# Designing a nanobody against an acyl-CoA thioesterase

The target is an acyl-CoA thioesterase from Kurthia sibirica. The site spans helices, strands and loops, mixing aromatic and charged side chains. All structures and binding outcomes here are computed, and none is measured experimentally.

Target sequence: MMKETYIEDFEKWQKDFTFYEDIEVRFSETDMLGHLNNSVPFIYFESARMKFMGDSKLFNDFTAEDNPIVPVVADIQCDFLGQIFFGETVRIYTKYTRIGNSSVEIHYMGVVSGDIRLTGRGTVVQMDSTTGRSSKWTTEQLDILKSINIY

Starting nanobody: QVQLVESGGGLVQAGGSLRLSCAASGRTISDYNMAWFRQAPGKEREFVAAVSQFGNTDYADSVKGRFTISRDNAKNTVFLQMNSLKPEDTAVYYCAAGKSVLRYFNPDSYDYWGQGTQVTVSS

Folding the sequences together gives this model.
């Protein structure tokens, strides 16, 4: 565990990741020196999270007009361990960690050429959009969450 | 494309041991989660063991403590050491590889499969 309070044992934490998305850094995402803007990793985390949640089938089509159950990001955090530059490909690993009654914590690891450049975490809450209140995971959703590799 | 070729199967008496090898070609396995599955006649293909890109392992309950999966990225090879073999371990054993594996035990998580190697355990 370096400076990140959500990572107690870095070697063990890293070993748990089995799902990633590769994202190519766009020129528009960098400054004049070619460094990735510090707000951009949150967009990368979102992209990886959406693919991860989609592939897992944790949520039904939350864009459907008659589906009030939506995922909401309650918080999100990024730690910058190294610079990222235009022309690099960032491998964003994603995993579920802690499962709450209506929430799940997600961890991220951003890797470039084998080197860890980013770590992150965030909480997703299942919400009923018609009431504005959280909605507990169904039995089916809990089975999905528990079946995914979260070591 | 990744090509996977299993070897090391054969006939062995109950209580014996075998070591299966899965040689990969086309691409390095360093980017892949690797697994072994098996299929007995008339049964569904079932999960045996997996090893992640970073070396984390998982095993089916029926083989825990008897089987050990390992990977050697330099040789582009995955191994399954099978000890204390039982007649119920008789099956065709398949090696599998997947880049993004949500569930070790789910065959749909794996993109590439070998042809299989027969393991027969006599009593």
């Amino acid at each position: 565990m370096m400076k990140e309070t959500y990572i107690e044992d870095f070697e063990k934490w890293q070993k748990d990741f089995t799902f990633y998305e590769d994202i190519e850094v766009r020129f528009s995402e960098t400054d004049m020196l070619g460094h990735l803007n510090n707000s951009v990793p949150f967009i990368y985390f979102e992209s990886a999270r959406m693919k991860f949640m989609g592939d897992s089938k944790l949520f039904n089509d939350f864009t459907a007009e008659d589906n009030p159950i939506v995922p909401v990001v309650a918080d999100i955090q990024c730690d910058f361990l190294g610079q990222i530059f235009f022309g690099e490909t960032v491998r964003i690993y994603t995993k579920y960690t802690r499962i709450g009654n209506s929430s799940v914590e997600i961890h991220y690891m951003g890797v470039v050429s084998g080197d860890i450049r980013l770590t992150g975490r965030g909480t997703v809450v299942q919400m009923d959009s018609t009431t504005g209140r959280s909605s507990k995971w169904t039995t089916e959703q809990l089975d999905i969450l528990k079946s995914i590799n979260i070591y | 494309q990744v090509q996977l070729v299993e070897s090391g199967g054969g006939l062995v008496q109950a209580g014996g041991s075998l070591r299966l090898s899965c040689a990969a070609s086309g691409r390095t396995i360093s980017d892949y989660n690797m697994a072994w599955f098996r299929q007995a006649p008339g049964k569904e293909r079932e999960f045996v063991a997996a090893v992640s890109q970073f070396g984390n392992t998982d095993y089916a309950d029926s083989v825990k403590g008897r089987f050990t999966i390992s990977r050697d990225n330099a040789k582009n090879t995955v191994f399954l050491q099978m000890n204390s073999l039982k007649p119920e371990d008789t099956a065709v054993y398949y090696c599998a590889a997947g880049k993004s594996v949500l569930r070790y035990f789910n065959p749909d998580s794996y993109d590439y499969w070998g042809q299989g190697t027969q393991v027969t355990v006599s009593s």

Numbering is sequential along each chain. Initially, the nanobody's CDR1 loop touches target Thr18 and Arg91. From CDR2, Phe54 rests against target Gln14, Lys15, Tyr93 and Met109. CDR3 follows target residues 18 to 20 and sets Leu102 against target Phe19, Phe52, Asp55 and Ser56. Each design makes its replacements in the best design so far and is compared with it.

## N56K/K99M

Problem: What follows from adding a charge in CDR2 and removing one in CDR3?

Solution: Predicted affinity rises, and both replacements are kept. Binder Asn56 lay against target Lys15 and Tyr151; the longer, positive lysine trades Tyr151 for a salt bridge to target Asp16, a plausible source of the gain. Met99, like the lysine before it, leans on target Tyr20. Binder Phe54 also reaches target Phe17, while Asp31 loses its salt bridge to target Arg91.

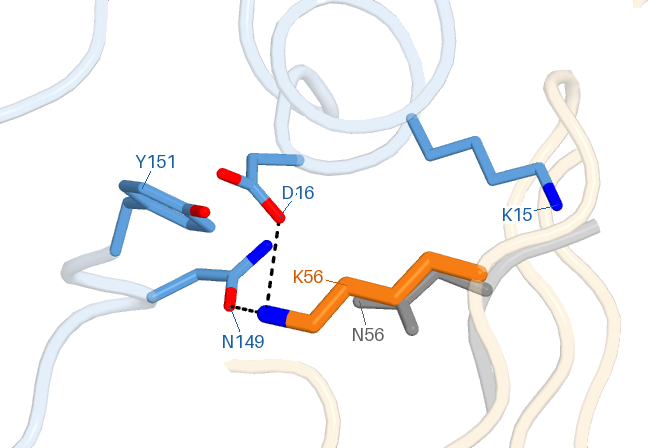
N56K near target Lys15 and Asp16, with the old side chain gray, the new orange and target residues blue. In every panel, a dashed line is a polar contact in that particular model; a bond that most other predictions lack is treated as absent in the text.

## M99R/Y110W

Problem: How does CDR3 fare with an arginine and a larger ring?

Solution: Predicted affinity falls sharply. Arg99 still lies against target Tyr20, neither ring at binder position 110 steadily touches the target, and Asp31 even regains its salt bridge. The contacts do not explain the loss.

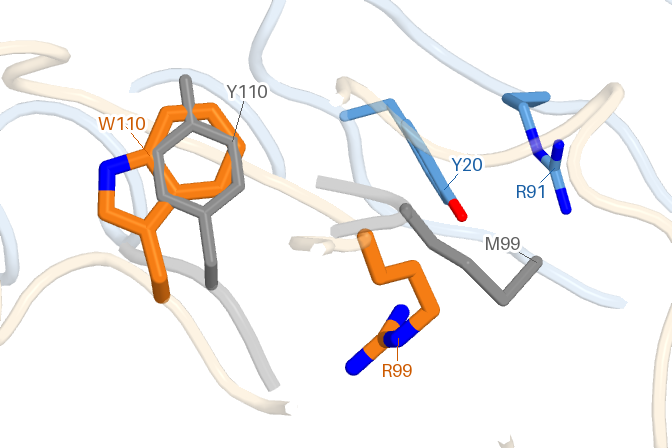
M99R/Y110W with target Tyr20 and Arg91.

## N33R/S100L

Problem: Can larger residues replace two small polar ones in CDR1 and CDR3?

Solution: The pair is predicted to diminish binding greatly, leaving no reliable pose. Binder Asn33 and Ser100 hydrogen-bonded to the backbone of target Thr18 and Tyr20, respectively. Leucine's side chain cannot form such a bond, and arginine may be too long.

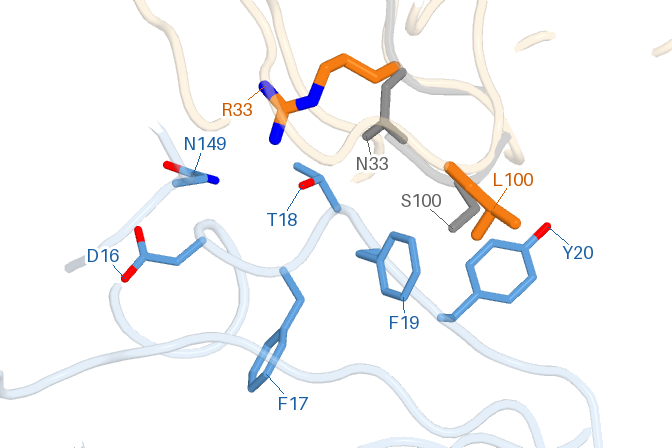
N33R/S100L overlaid on the earlier pose, near target Thr18 and Tyr20.

## S52A/G55R/F105L

Problem: What happens when two CDR2 replacements accompany the loss of a CDR3 ring?

Solution: Predicted affinity falls steeply, and the nanobody's placement becomes uncertain. Binder Ser52 bonded to the backbone of target Lys15, Gly55 grazed that lysine, and Phe105 lay on target Ser147. A bulky positive arginine beside the lysine is a suspect, though untested alone.

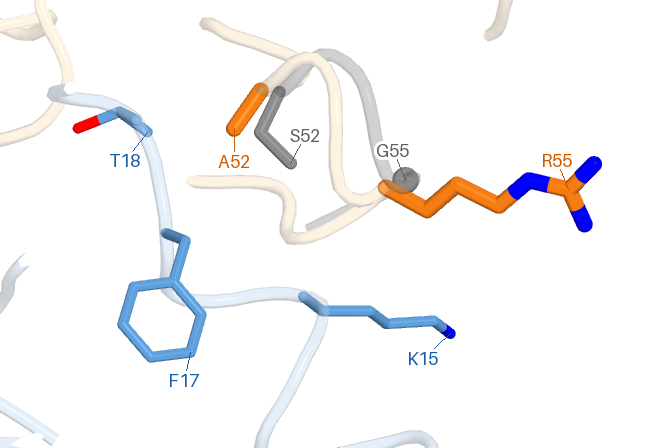
S52A/G55R overlaid on the earlier pose, near target Lys15.

## M99F/L102E

Problem: Does CDR3 accept an aromatic ring and an acid?

Solution: These replacements are predicted to diminish binding severely, and no dependable pose emerges. Binder Met99 touched target Tyr20, while Leu102 nestled among target Phe19, Phe52, Asp55, Ser56 and Ile148. Glutamate probably suits this largely oily patch poorly, especially beside an aspartate.

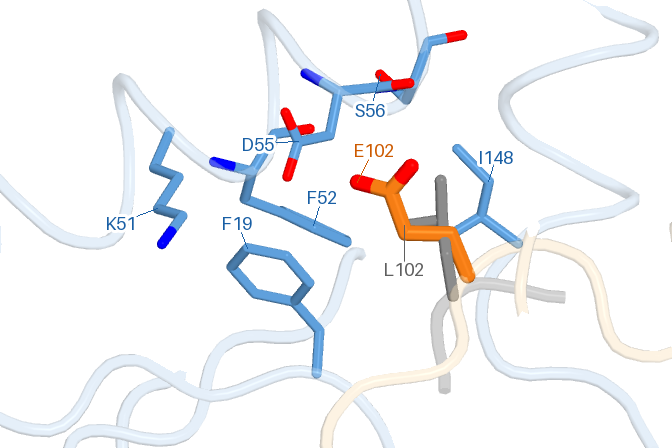
L102E with target Phe19, Phe52, Asp55 and Ile148.

## M99L/L102I/R103Q

Problem: What do three milder CDR3 replacements do?

Solution: Predicted affinity falls a long way. Binder Ile102 keeps leucine's partners, but Leu99 only brushes target Thr18 and Tyr20. Gln103 retains arginine's hydrogen bond to target Ser147, losing its bond to the Ser56 backbone and its packing against Ser147 and Ile148. The thinner contacts may add up.

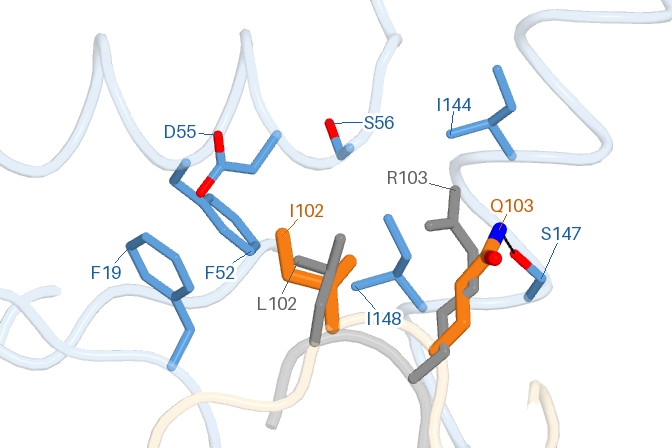
L102I/R103Q with target Phe52, Ser56, Ser147 and Ile148.

## F54Y/R103P

Problem: What comes of a hydroxyl in CDR2 and a proline in CDR3?

Solution: Together they are predicted to diminish binding heavily, with the pose left unresolved. Binder Phe54 sat among target Gln14, Lys15, Phe17, Tyr93 and Met109, where a hydroxyl may not fit. Proline cannot make Arg103's hydrogen bonds and could also distort the loop.

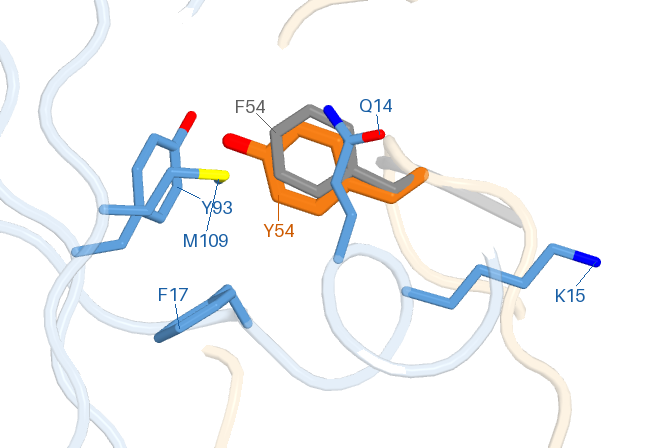
F54Y overlaid on the earlier pose, near target Phe17, Tyr93 and Met109.

## S52A/Q53E

Problem: How does CDR2 respond to losing a hydroxyl and gaining an acid?

Solution: The pair is predicted to boost binding and joins the best design so far. Binder Ala52 gives up serine's bond to the target Lys15 backbone, but Lys56 gains a backbone bond there. Glu53 keeps glutamine's hydrogen bond to target Tyr93 and now also presses against it. A charged carboxylate accepts hydrogen bonds well, which may help.

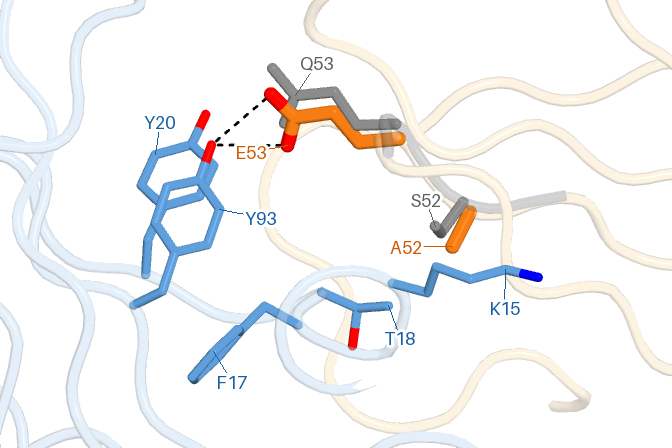
S52A/Q53E with target Lys15, Thr18 and Tyr93.

## F54Y/G55D

Problem: What if neighboring CDR2 residues both become more polar?

Solution: Predicted affinity falls drastically, and no trustworthy pose remains. Binder Tyr54 again brings a hydroxyl to phenylalanine's niche. Gly55, which only skimmed target Lys15, may supply backbone flexibility that aspartate lacks.

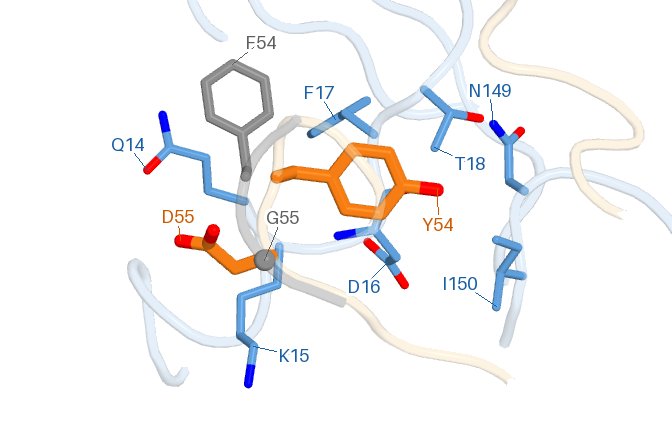
F54Y/G55D overlaid on the earlier pose, near target Lys15 and Phe17.

## F54Q/K56R/R103M

Problem: What is the effect of two replacements in CDR2 and one in CDR3?

Solution: A large fall in affinity is predicted, with no settled pose. Glutamine removes the binder's ring from target Phe17, Tyr93 and Met109, and methionine cannot reproduce Arg103's hydrogen bonds. Arg56 preserves the charge lysine held near target Asp16, so the lost ring seems a likelier cause.

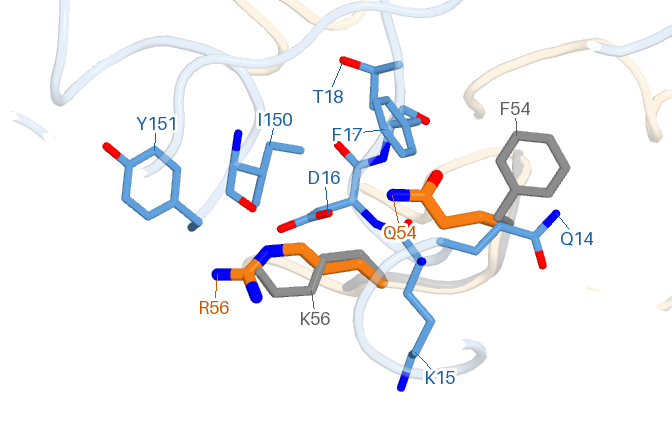
F54Q/K56R overlaid on the earlier pose, near target Lys15, Asp16 and Phe17.

## T28S/M99R/Y104L

Problem: What results from a smaller CDR1 residue plus arginine and leucine in CDR3?

Solution: Predicted affinity rises, so all three carry forward. Binder position 28 makes no lasting contact either way. Leu104 rests on target Thr18, whereas tyrosine touched Ile150, and binder Asp31 recovers its salt bridge to target Arg91. Arg99 gives up methionine's contact with target Tyr20 and nears the like-charged Arg91. Since M99R also appeared in a much poorer design, its effect may depend on its companions.

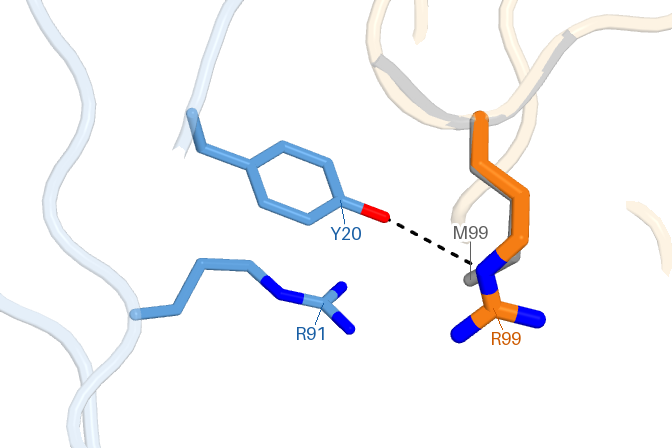
M99R with target Tyr20 and Arg91.

## G98A/Y110W

Problem: Does extra bulk at two CDR3 positions matter?

Solution: Predicted affinity is essentially unchanged, and neither replacement is kept. Neither position holds a steady target contact before or after, although binder Asp31 loses its salt bridge and Asn33 its hydrogen bond. Tryptophan is tolerated here, leaving the M99R/Y110W loss unexplained.

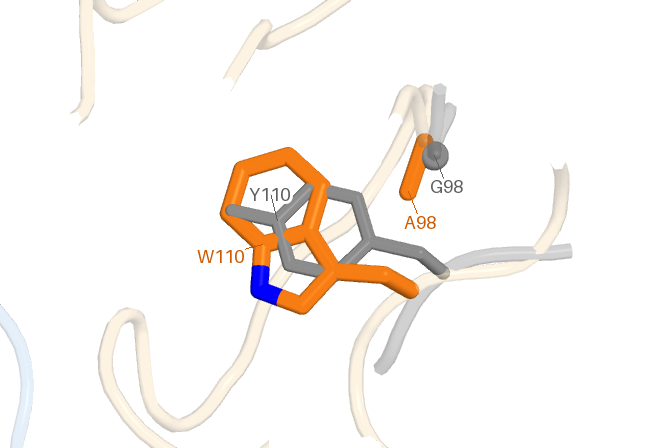
G98A/Y110W, with no target residue near enough to draw.

## D31T/E53A

Problem: What happens without these acids in CDR1 and CDR2?

Solution: Their removal is predicted to diminish binding greatly. Binder Thr31 only grazes target Arg91, where aspartate formed a salt bridge, and Ala53 loses glutamate's hold on target Tyr93. Earlier designs managed without that bridge, so the tyrosine contact may matter more.

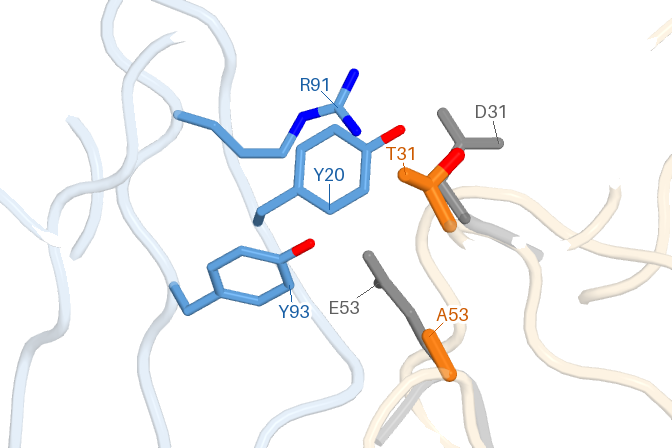
D31T/E53A with target Tyr20, Arg91 and Tyr93.

## F54Y/S100G

Problem: What if CDR2 gains a hydroxyl while CDR3 loses one?

Solution: Predicted affinity falls sharply. Binder Tyr54 keeps most of phenylalanine's partners but loses target Phe17. Gly100 forfeits serine's bond to the target Tyr20 backbone and scarcely meets the target. Either loss could be responsible.

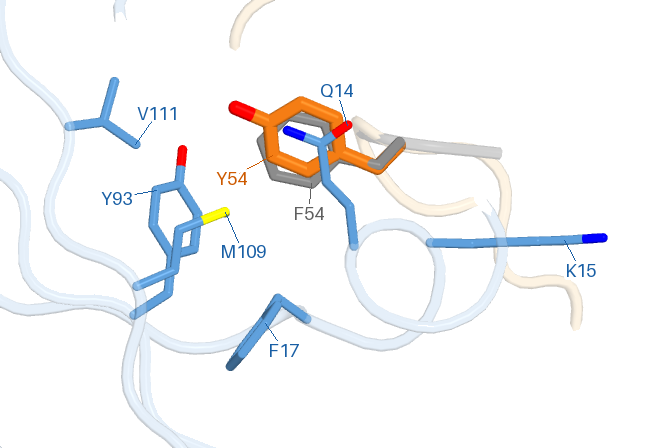
F54Y with target Phe17, Tyr93 and Met109.

## A52G/F105N

Problem: How do smaller side chains in CDR2 and CDR3 fare?

Solution: Predicted affinity holds about level, and the best design so far stands. Binder Gly52, like alanine, just brushes target Thr18, while Asn105 loses phenylalanine's contact with target Ser147. Both side chains appear peripheral.

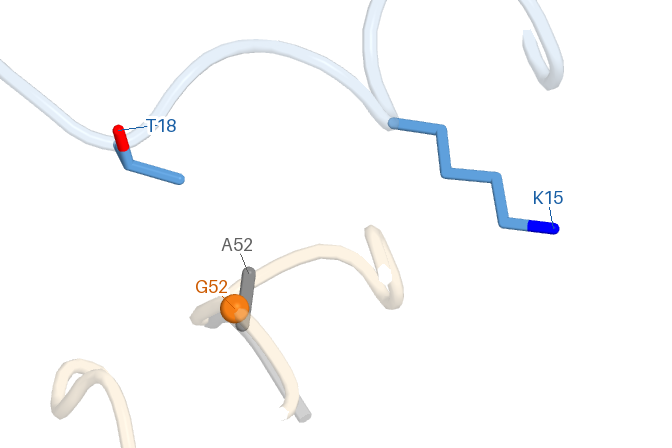
A52G with target Lys15 and Thr18.

## R99K/R103T

Problem: What follows from replacing both CDR3 arginines?

Solution: Little change in affinity is predicted, and the arginines stay. Binder Lys99 remains near target Arg91 and adds contact with Tyr20. Thr103 still touches target Ile148 but drops the hydrogen bonds to Ser56 and Ser147. Those bonds thus seem dispensable, unless lysine compensates.

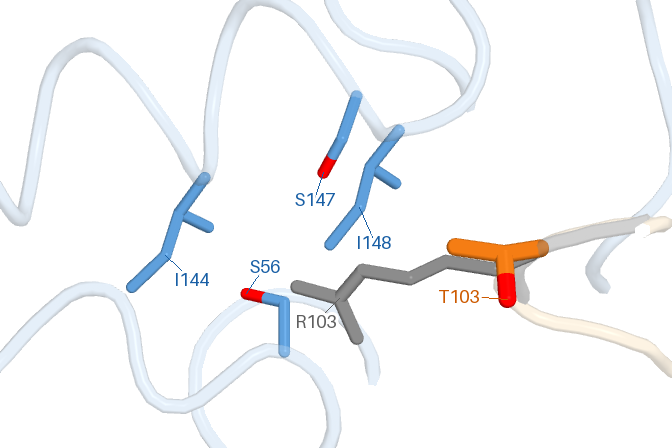
R103T with target Ser56, Ser147 and Ile148.

## N33T/S100F

Problem: Can threonine in CDR1 pair with phenylalanine in CDR3?

Solution: This combination is predicted to diminish binding severely, and the pose becomes unreliable. Both binder residues that bonded to the backbone of target Thr18 and Tyr20 are gone. Threonine may fall short, and a ring probably crowds serine's space.

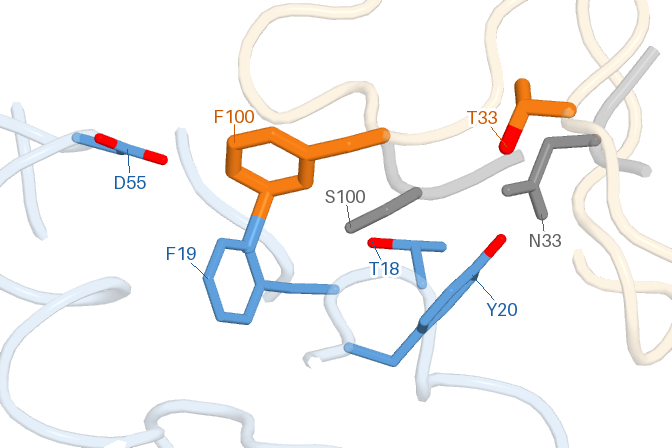
N33T/S100F with target Thr18, Phe19 and Tyr20.

## S100N/L102P

Problem: What do an amide and a proline do in CDR3?

Solution: Predicted affinity falls. Binder Asn100 preserves the bond to the target Tyr20 backbone, its packing shifting to Phe19. Pro102 keeps leucine's partners except target Ile148, and neighboring Arg103 loses its bond to target Ser147. The surviving backbone bond may limit the damage.

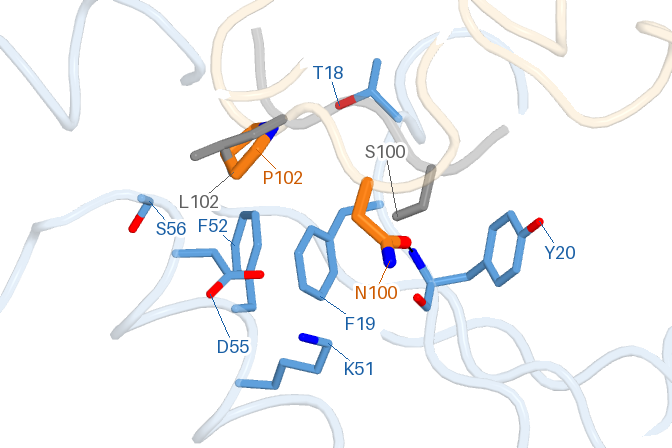
S100N/L102P with target Phe19, Tyr20 and Phe52.

## What this target wants

The best design overall comes from T28S/M99R/Y104L and differs from the start by T28S/S52A/Q53E/N56K/K99R/Y104L. Its modelled interface is confident, and its predicted affinity is far higher.

Final nanobody: QVQLVESGGGLVQAGGSLRLSCAASGRSISDYNMAWFRQAPGKEREFVAAVAEFGKTDYADSVKGRFTISRDNAKNTVFLQMNSLKPEDTAVYYCAAGRSVLRLFNPDSYDYWGQGTQVTVSS

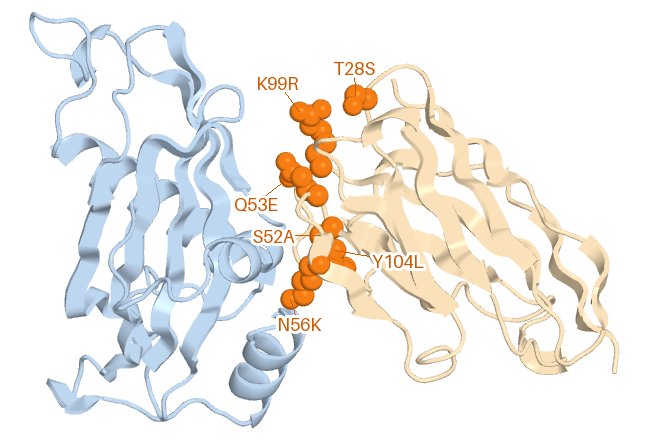
The final complex, with the target pale blue, the binder pale orange and side chains changed from the start as orange spheres.

Because replacements always came in groups, each position's role is an inference. The predictions favor two hydrophobic anchors on the binder: Phe54 against target Phe17, Tyr93 and Met109, and Leu102 against target Phe19, Phe52 and Ile148. They also favor compact polar residues, Asn33 and Ser100, bonding to the backbone of target Thr18 and Tyr20, a segment that binder Val101 also grips through its own backbone.

Around these, the favored binder residues are Glu53 at target Tyr93, Asp31 at target Arg91, Leu104 on target Thr18, and Lys56, which ends up bonding to target Asn149 rather than Asp16. Binder positions 52, 103, 105 and 110 allow some variation.

The predictions argue against polar groups at either anchor, bulk at binder position 100, charged replacements for Gly55, and removing Asp31 and Glu53 together.